# Substitutions in a minibinder against an AraC family regulator

The target is an AraC family transcriptional regulator from Methanobrevibacter, possibly a single domain of it.

Target sequence: MVEEKTIKEENIAVISNKGSLETAKILFARLSGWIESNELETTGDPFMIFYKLPENVGPEEVVYDVGYPVSDKIKGSDLVNTATMIEHTVLSETHEGNRDTIQDTYKKLAQYSIDNHYDIIGSPKEIYHKGFLENTDDKIIEVQFPVIKMD

Starting binder sequence: MDKLKDIERFIRRNRKRMREFFEEVREARGLGKEEILSIVEKYAKDAEEREKLVNILKMLGYFLN

Modelled complex:
């Protein structure tokens, strides 16, 4: 069931990449190491932001962030970028099952935005609540589209 | 907060320009903060709009570092 949410301000740490999604596992590990080394805590589940989806480009041309919400904002590094995302509105739908069918969830969100007069103003975010890096069929992935409701 | 509502109103009033802005920022992802800020300067008509565009980018996580 698609839900409109107001996402509160939160600190994030990310690593950005252009390339294969196979690299994402390594980047999350490096990000986790950086977070621990700086005595930060994660405050939520890992996420990705897709600027160019694998469905829309070649498998070595995906553009994405891997990220965690974190307990504080500190300066990043050459590899790790940090930010405070301010309050904003999203459309959200939870995808249950294997990620292979996630485009059904994307389609549902896109159709809902059309039917309810939203403009999509940013890139989709996938939040991995369960089954994150595992090859399993019982994943729980929240997909969020940043939106503005149009009059 | 009035800030979010003001941002939403700005985007609605400037729908075409904002769609072009978001597409250009998305294409610049991975080029760094300076390139993204130059895109802000390109699309902002004045200092007030520059602040609004920066806040929109912060809202969407584009300003990292």
């Amino acid at each position: 069931m698609v839900e409109e949410k107001t996402i509160k301000e939160e600190n994030i740490a990310v690593i950005s990449n252009k390339g294969s999604l196979e690299t994402a596992k390594i980047l999350f590990a490096r990000l986790s190491g950086w977070i621990e080394s700086n005595e930060l805590e994660t405050t939520g589940d890992p996420f990705m932001i897709f600027y160019k989806l694998p469905e829309n480009v070649g498998p070595e041309e995906v553009v994405y962030d891997v990220g965690y919400p974190v307990s504080d904002k500190i300066k990043g590094s050459d590899l790790v970028n940090t930010a405070t995302m301010i309050e904003h509105t999203v459309l959200s739908e939870t995808h249950e099952g294997n990620r292979d069918t996630i485009q059904d969830t994307y389609k549902k969100l896109a159709q809902y935005s059309i039917d309810n007069h939203y403009d999509i103003i940013g890139s989709p975010k996938e939040i991995y609540h369960k089954g994150f890096l595992e090859n399993t069929d019982d994943k729980i992935i929240e997909v969020q589209f940043p939106v503005i409701k149009m009059d | 907060m009035d800030k979010l509502k003001d941002i939403e109103r700005f985007i609605r009033r400037n729908r075409k320009r904002m769609r072009e802005f978001f597409e250009e920022v998305r294409e610049a992802r991975g080029l760094g903060k300076e390139e993204i800020l130059s895109i802000v300067e390109k699309y902002a008509k004045d200092a007030e709009e520059r602040e609004k565009l920066v806040n929109i980018l912060k809202m969407l996580g584009y300003f990292l570092n």

All structures and binding effects described here are computed predictions, not experimental results.

## The binder's tail and nearby helices

Q: What does Leu64Met do in the binder's C-terminal loop?

A: By the score it is level with the starting design, which remains the current lead. Leucine rests against target Asn81, and the longer methionine also reaches target Val14 and Ala83. Meanwhile, binder Arg29 leaves target Val63.

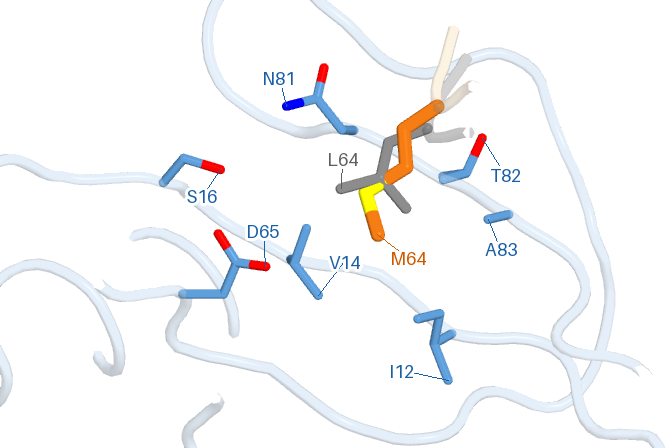
Leu64Met near target Val14, Asn81 and Ala83, with the old side chain gray, the new one orange and target residues blue. The close-ups each come from a single predicted structure, whose polar contacts are dashed; the discussion ignores those that don't recur across predictions.

Q: How does Tyr62Met fare in the same loop?

A: It is far superior by the score and becomes the current lead. Methionine keeps tyrosine's packing on target Tyr51 but gives up its hydrogen bond to target Ser123. Binder Asn55 and Lys58 gain contact with target Ile86, and binder Asn65 with target Lys73, although salt bridges to target Asp119 and Lys52 lapse. The flexible side chain may let helix 4 and the tail settle more closely.

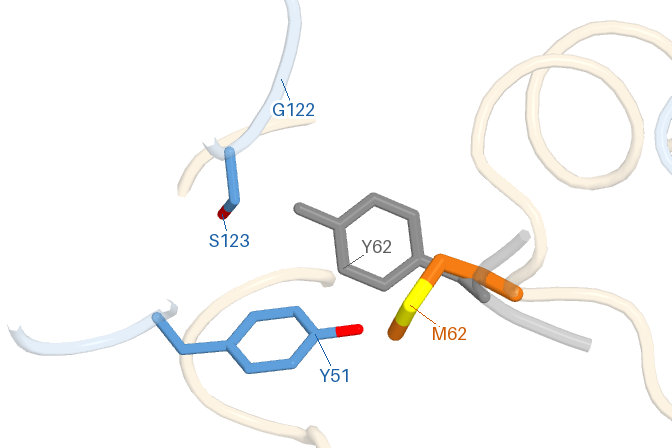
Tyr62Met beside target Tyr51, Gly122 and Ser123.

Q: What follows from Glu8Phe + Leu60Ala + Asn65Lys?

A: The variant is far inferior by the score and cannot be placed reliably on the target. In the current lead, helix 1's Glu8 hydrogen-bonds to target Thr89, helix 4's Leu60 packs against target Ile121 and Pro146, and Asn65 touches target Lys73. Lost bonding, lost bulk or charge repulsion could each contribute.

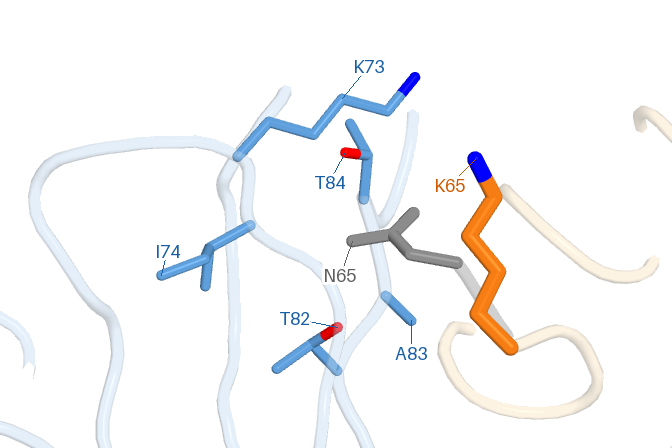
Asn65Lys near target Lys73 and Thr82, with the variant superimposed on the earlier pose.

Q: What about Phe22Leu + Arg29Tyr + Gly61Val?

A: By the score, this step is far inferior. In helix 2, Leu22 still meets target Ile121, while Tyr29 trades arginine's salt bridge with target Asp65 for hydrogen bonds to that residue and target Ser16. In the loop, Val61 adds packing on target Ile12, Ile49 and Met85, but binder Asn65 loses its backbone bond to target Thr82. The tail may be displaced, though no substitution is isolated.

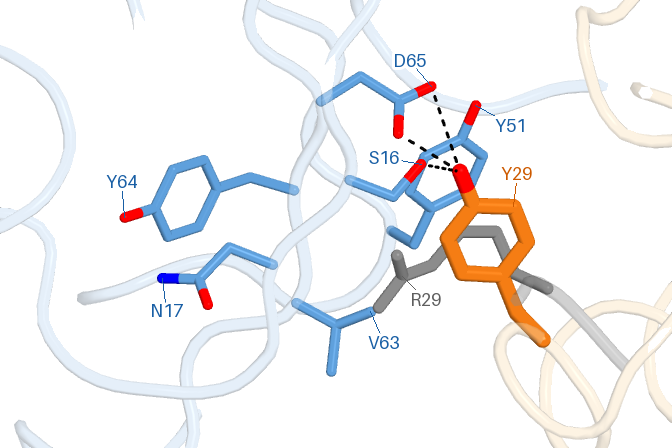
Arg29Tyr among target Ser16, Tyr51 and Asp65.

Q: How does Asn65Asp compare at the binder's tip?

A: It is inferior by the score. Asparagine packs against target Lys73, Thr82 and Ala83 and hydrogen-bonds to target Ile74 and Thr82. Aspartate retains only the backbone pairing with Thr82, so in this setting its charge appears to find no partner.

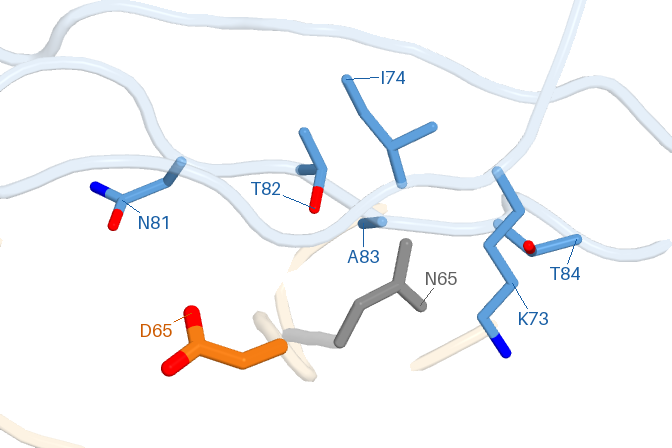
Asn65Asp near target Lys73, Ile74 and Thr82.

## Helix 4 and the target's Ile86, Ile121 and Tyr51

Q: What is the effect of Lys58Ser in helix 4?

A: The result is far inferior by the score. Serine preserves both the backbone hydrogen bond and the packing with target Ile86. However, binder Asn55 leaves Ile86, and binder Asn65 leaves target Lys73 and Ile74. Lysine may help position this region, but its own contacts do not explain the drop.

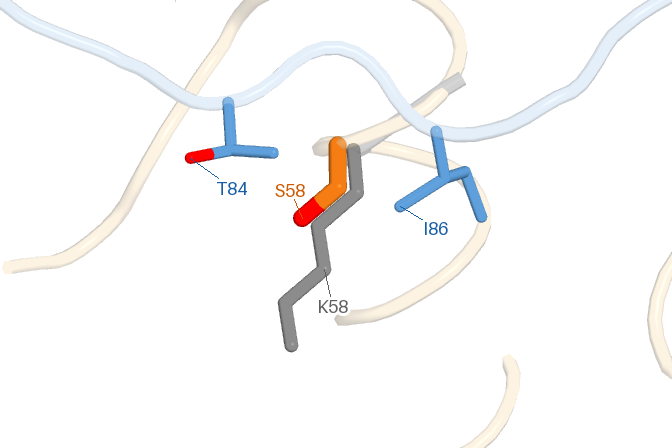
Lys58Ser beside target Thr84 and Ile86.

Q: Where does Leu4Asp + Arg29Glu + Met59Leu come out?

A: Far inferior by the score, with no trustworthy placement. Binder Leu4 ordinarily lies against target Glu87 and His88, Arg29 pairs with target Asp65, and Met59 covers target Ile86 and His88. Both new carboxylates would face acidic residues, so repulsion is plausible, though the substitutions' effects cannot be separated.

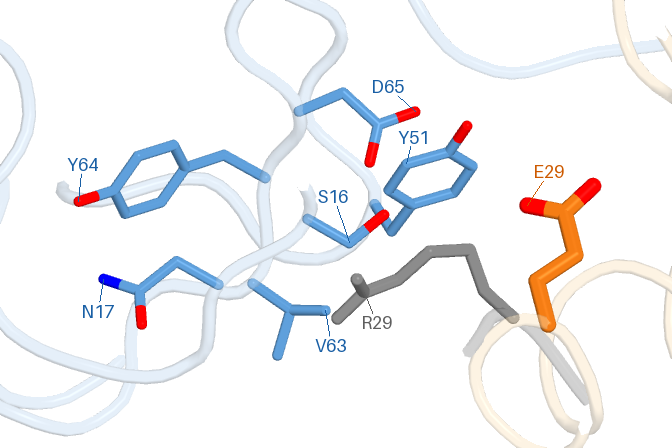
Arg29Glu near target Tyr51 and Asp65, with the variant superimposed on the earlier pose.

Q: What happens with Leu60Trp?

A: The score marks it as far inferior. Leucine contacts target Ile121 and Pro146. Tryptophan hydrogen-bonds to the Ile121 backbone and touches target Gly122, but loses Pro146, suggesting that the broad ring fits this nonpolar patch less well.

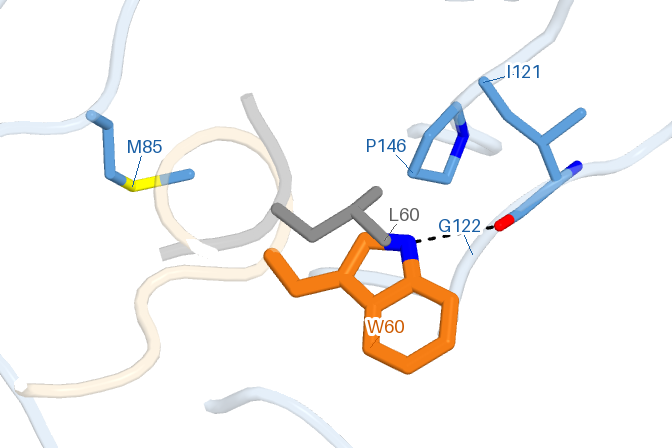
Leu60Trp among target Ile121, Gly122 and Pro146.

Q: How does Arg26Tyr perform in helix 2?

A: It is far inferior by the score. Both side chains pack against target Tyr51, but tyrosine swaps arginine's hydrogen bond to that residue's backbone for one to target Ser123. Binder Met62 also loses Tyr51, perhaps crowded out by the ring.

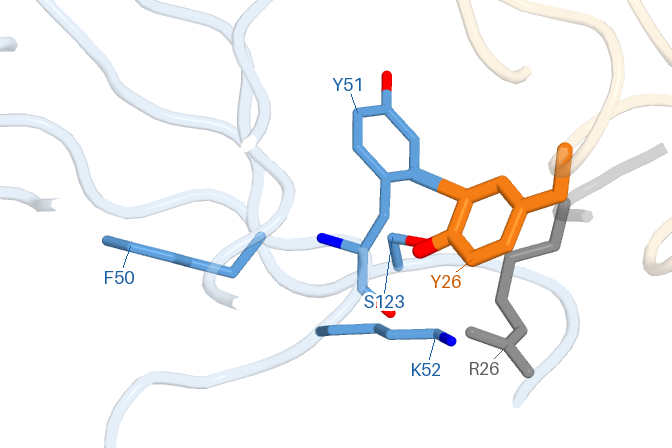
Arg26Tyr beside target Tyr51 and Ser123.

Q: What does Lys58Pro bring?

A: An inferior design by the score. Proline, which has no backbone NH to donate, loses the pairing with target Ile86 and sits against target Ala83 and Met85. Binder Met59 takes over target Ile121 and Pro146 from Leu60, and Met62 leaves target Tyr51, which suggests a shifted helix.

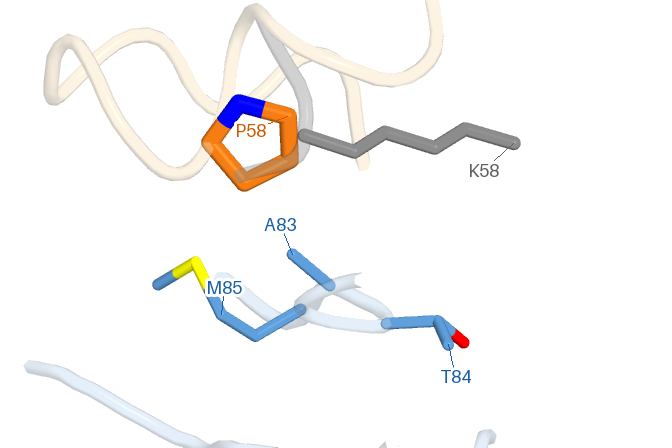
Lys58Pro near target Ala83, Thr84 and Met85, with the old binder superimposed on the new pose.

Q: How does Leu4Val + Asn55Leu + Leu64Met rank?

A: By the score, the combination is far inferior. Val4 loses target His88 and only grazes target Glu87, while Leu55 keeps little of asparagine's contact with target Ile86. Met64 again adds target Val14 and Ala83. Since it made little difference in the starting design, the other substitutions are likelier causes.

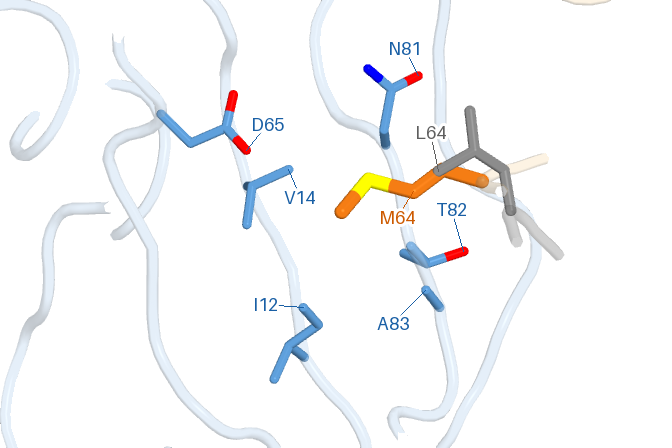
Leu64Met near target Val14, Asn81 and Ala83.

## Helix 2 and the tail against the target's strands

Q: What comes of Gly30Ile in helix 2?

A: It is superior by the score and becomes the current lead. Glycine makes no lasting contact, whereas isoleucine lies across target Ser16, Asn17 and Lys18. Binder Glu27 also regains its salt bridge with target Lys52. Covering this unused stretch of strand probably accounts for the gain.

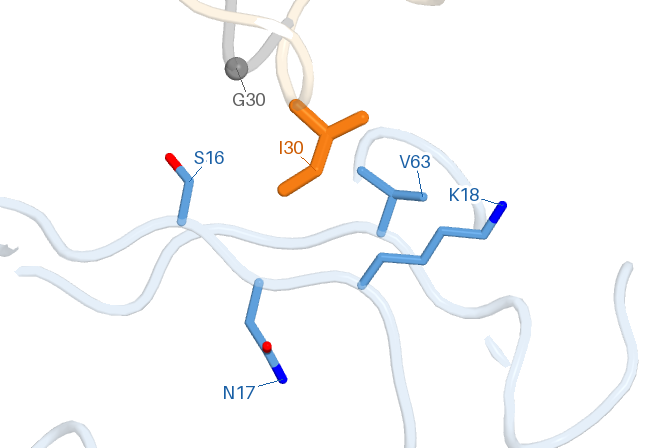
Gly30Ile beside target Ser16, Asn17, Lys18 and Val63.

Q: What is the outcome of Leu4Lys + Arg29Tyr + Leu31Tyr?

A: This step is far inferior by the score. Lys4 keeps target Glu87 and adds target His88 and Thr89. Tyr29 replaces the salt bridge to target Asp65 with a hydrogen bond and loses target Ser16, while binder position 31 has no steady contact either way. Binder Asn55 and Asn65 lose packing too, but the responsible substitution is unclear.

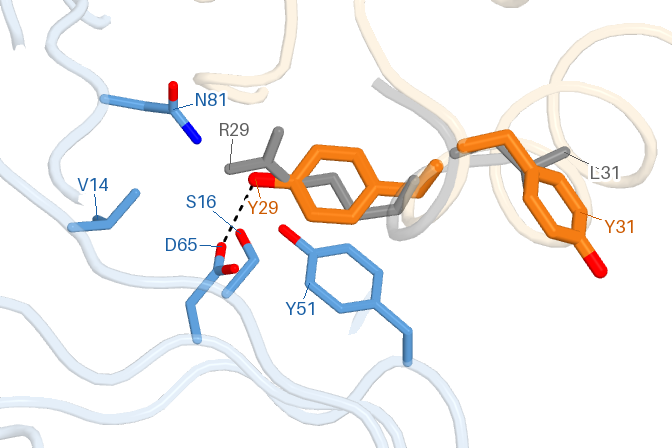
Arg29Tyr + Leu31Tyr near target Ser16, Tyr51 and Asp65.

Q: And Arg29Tyr + Leu64His + Asn65Asp?

A: Superior by the score, it becomes the current lead with all three substitutions. Tyr29 packs against target Tyr51 and hydrogen-bonds to target Ser16 and Asp65, in place of arginine's salt bridge. His64 adds a hydrogen bond to target Asn81, which leucine only touches. Binder Asp65 keeps its bonds to target Thr82 and now forms the salt bridge with target Lys73 that the earlier single substitution lacks. Context seems to matter, and the credit belongs to the set.

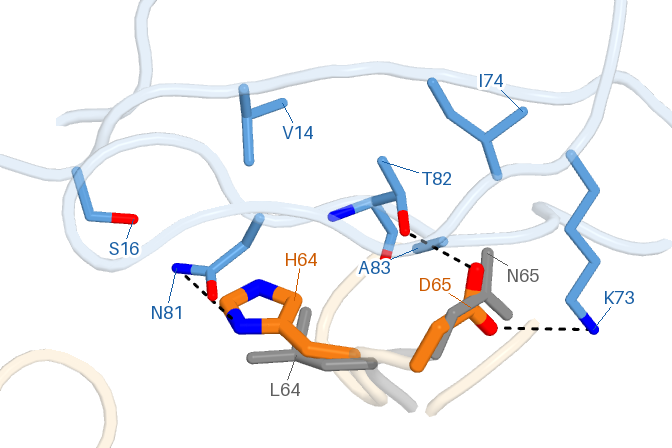
Leu64His + Asn65Asp near target Lys73, Asn81 and Thr82.

## Helix 1 and the loop after helix 4

Q: What does Ile11Trp change in helix 1?

A: By the score it is comparable to the current lead, which stays. Tryptophan keeps isoleucine's packing on target Ile121 and Ile148 and adds a hydrogen bond to target Asp119. Binder Glu8 loses its bond to target Thr89, possibly offsetting that addition.

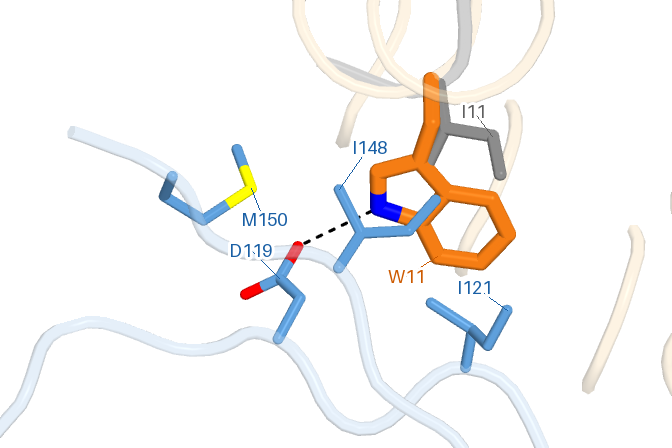
Ile11Trp among target Asp119, Ile121 and Ile148.

Q: How does Gly61Ile do in the loop?

A: It proves far inferior by the score. Glycine only skims the target, while isoleucine packs against target Ile12, Ile49 and Met85. Yet binder Asp65 loses packing and a hydrogen bond at target Thr82. As in the variant carrying Val61, a branched side chain here may disturb the tail's path.

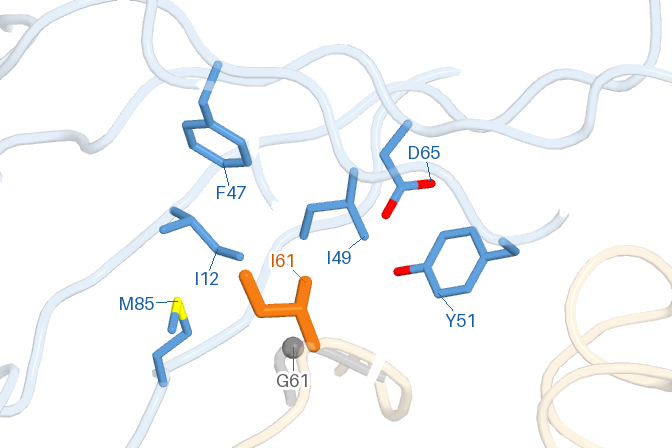
Gly61Ile among target Ile12, Ile49 and Met85.

Q: What results from Phe63Leu?

A: The two designs are about equal by the score, and the current lead is kept. Both loop side chains merely brush target Ala83, so there is little at the interface to gain or lose.

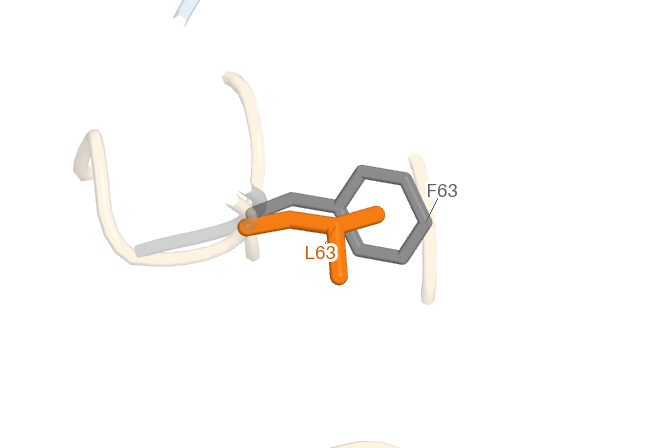
Phe63Leu, with no target residue near enough to be drawn.

## What the target favors

The best design carries Arg29Tyr + Gly30Ile + Tyr62Met + Leu64His + Asn65Asp. It is far superior to the start by the score, and its interface is predicted with confidence.

Final binder sequence: MDKLKDIERFIRRNRKRMREFFEEVREAYILGKEEILSIVEKYAKDAEEREKLVNILKMLGMFHD

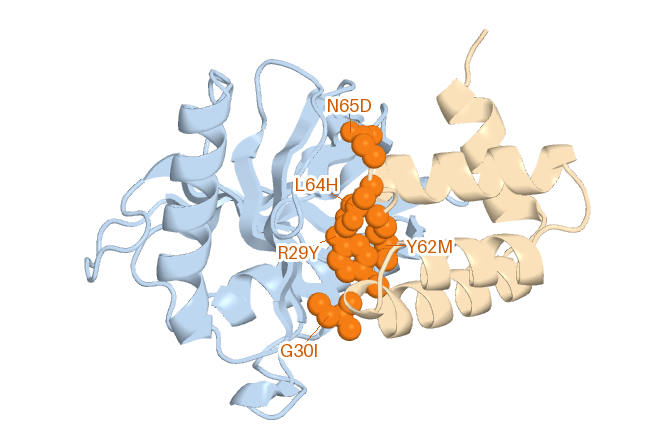
The final complex, with the target pale blue, the binder pale orange and side chains that differ from the start as orange spheres.

The predictions favor moderately sized nonpolar side chains on the binder: Met62 against target Tyr51, Ile30 across target Ser16 to Lys18, and Leu60 against target Ile121 and Pro146. Binder Leu4 and Met59 flank target His88, while Ile11 and Phe22 cover target Ile121, though most of these are untested individually.

The favored polar contacts pair binder Lys58 with the backbone of target Ile86, and the tail with target Thr82. Binder Arg15 and Glu27 complement target Asp119 and Lys52. Binder Tyr29, His64 and Asp65 are favored as a group, facing target Asp65, Asn81 and Lys73 respectively.

The predictions argue against tryptophan at binder position 60, tyrosine at 26, serine or proline at 58, and branched side chains in place of Gly61. Acidic residues at binder positions 4 and 29 are suspect on less direct evidence. Added contacts appear most useful when helix 4 and the tail keep their places on the target.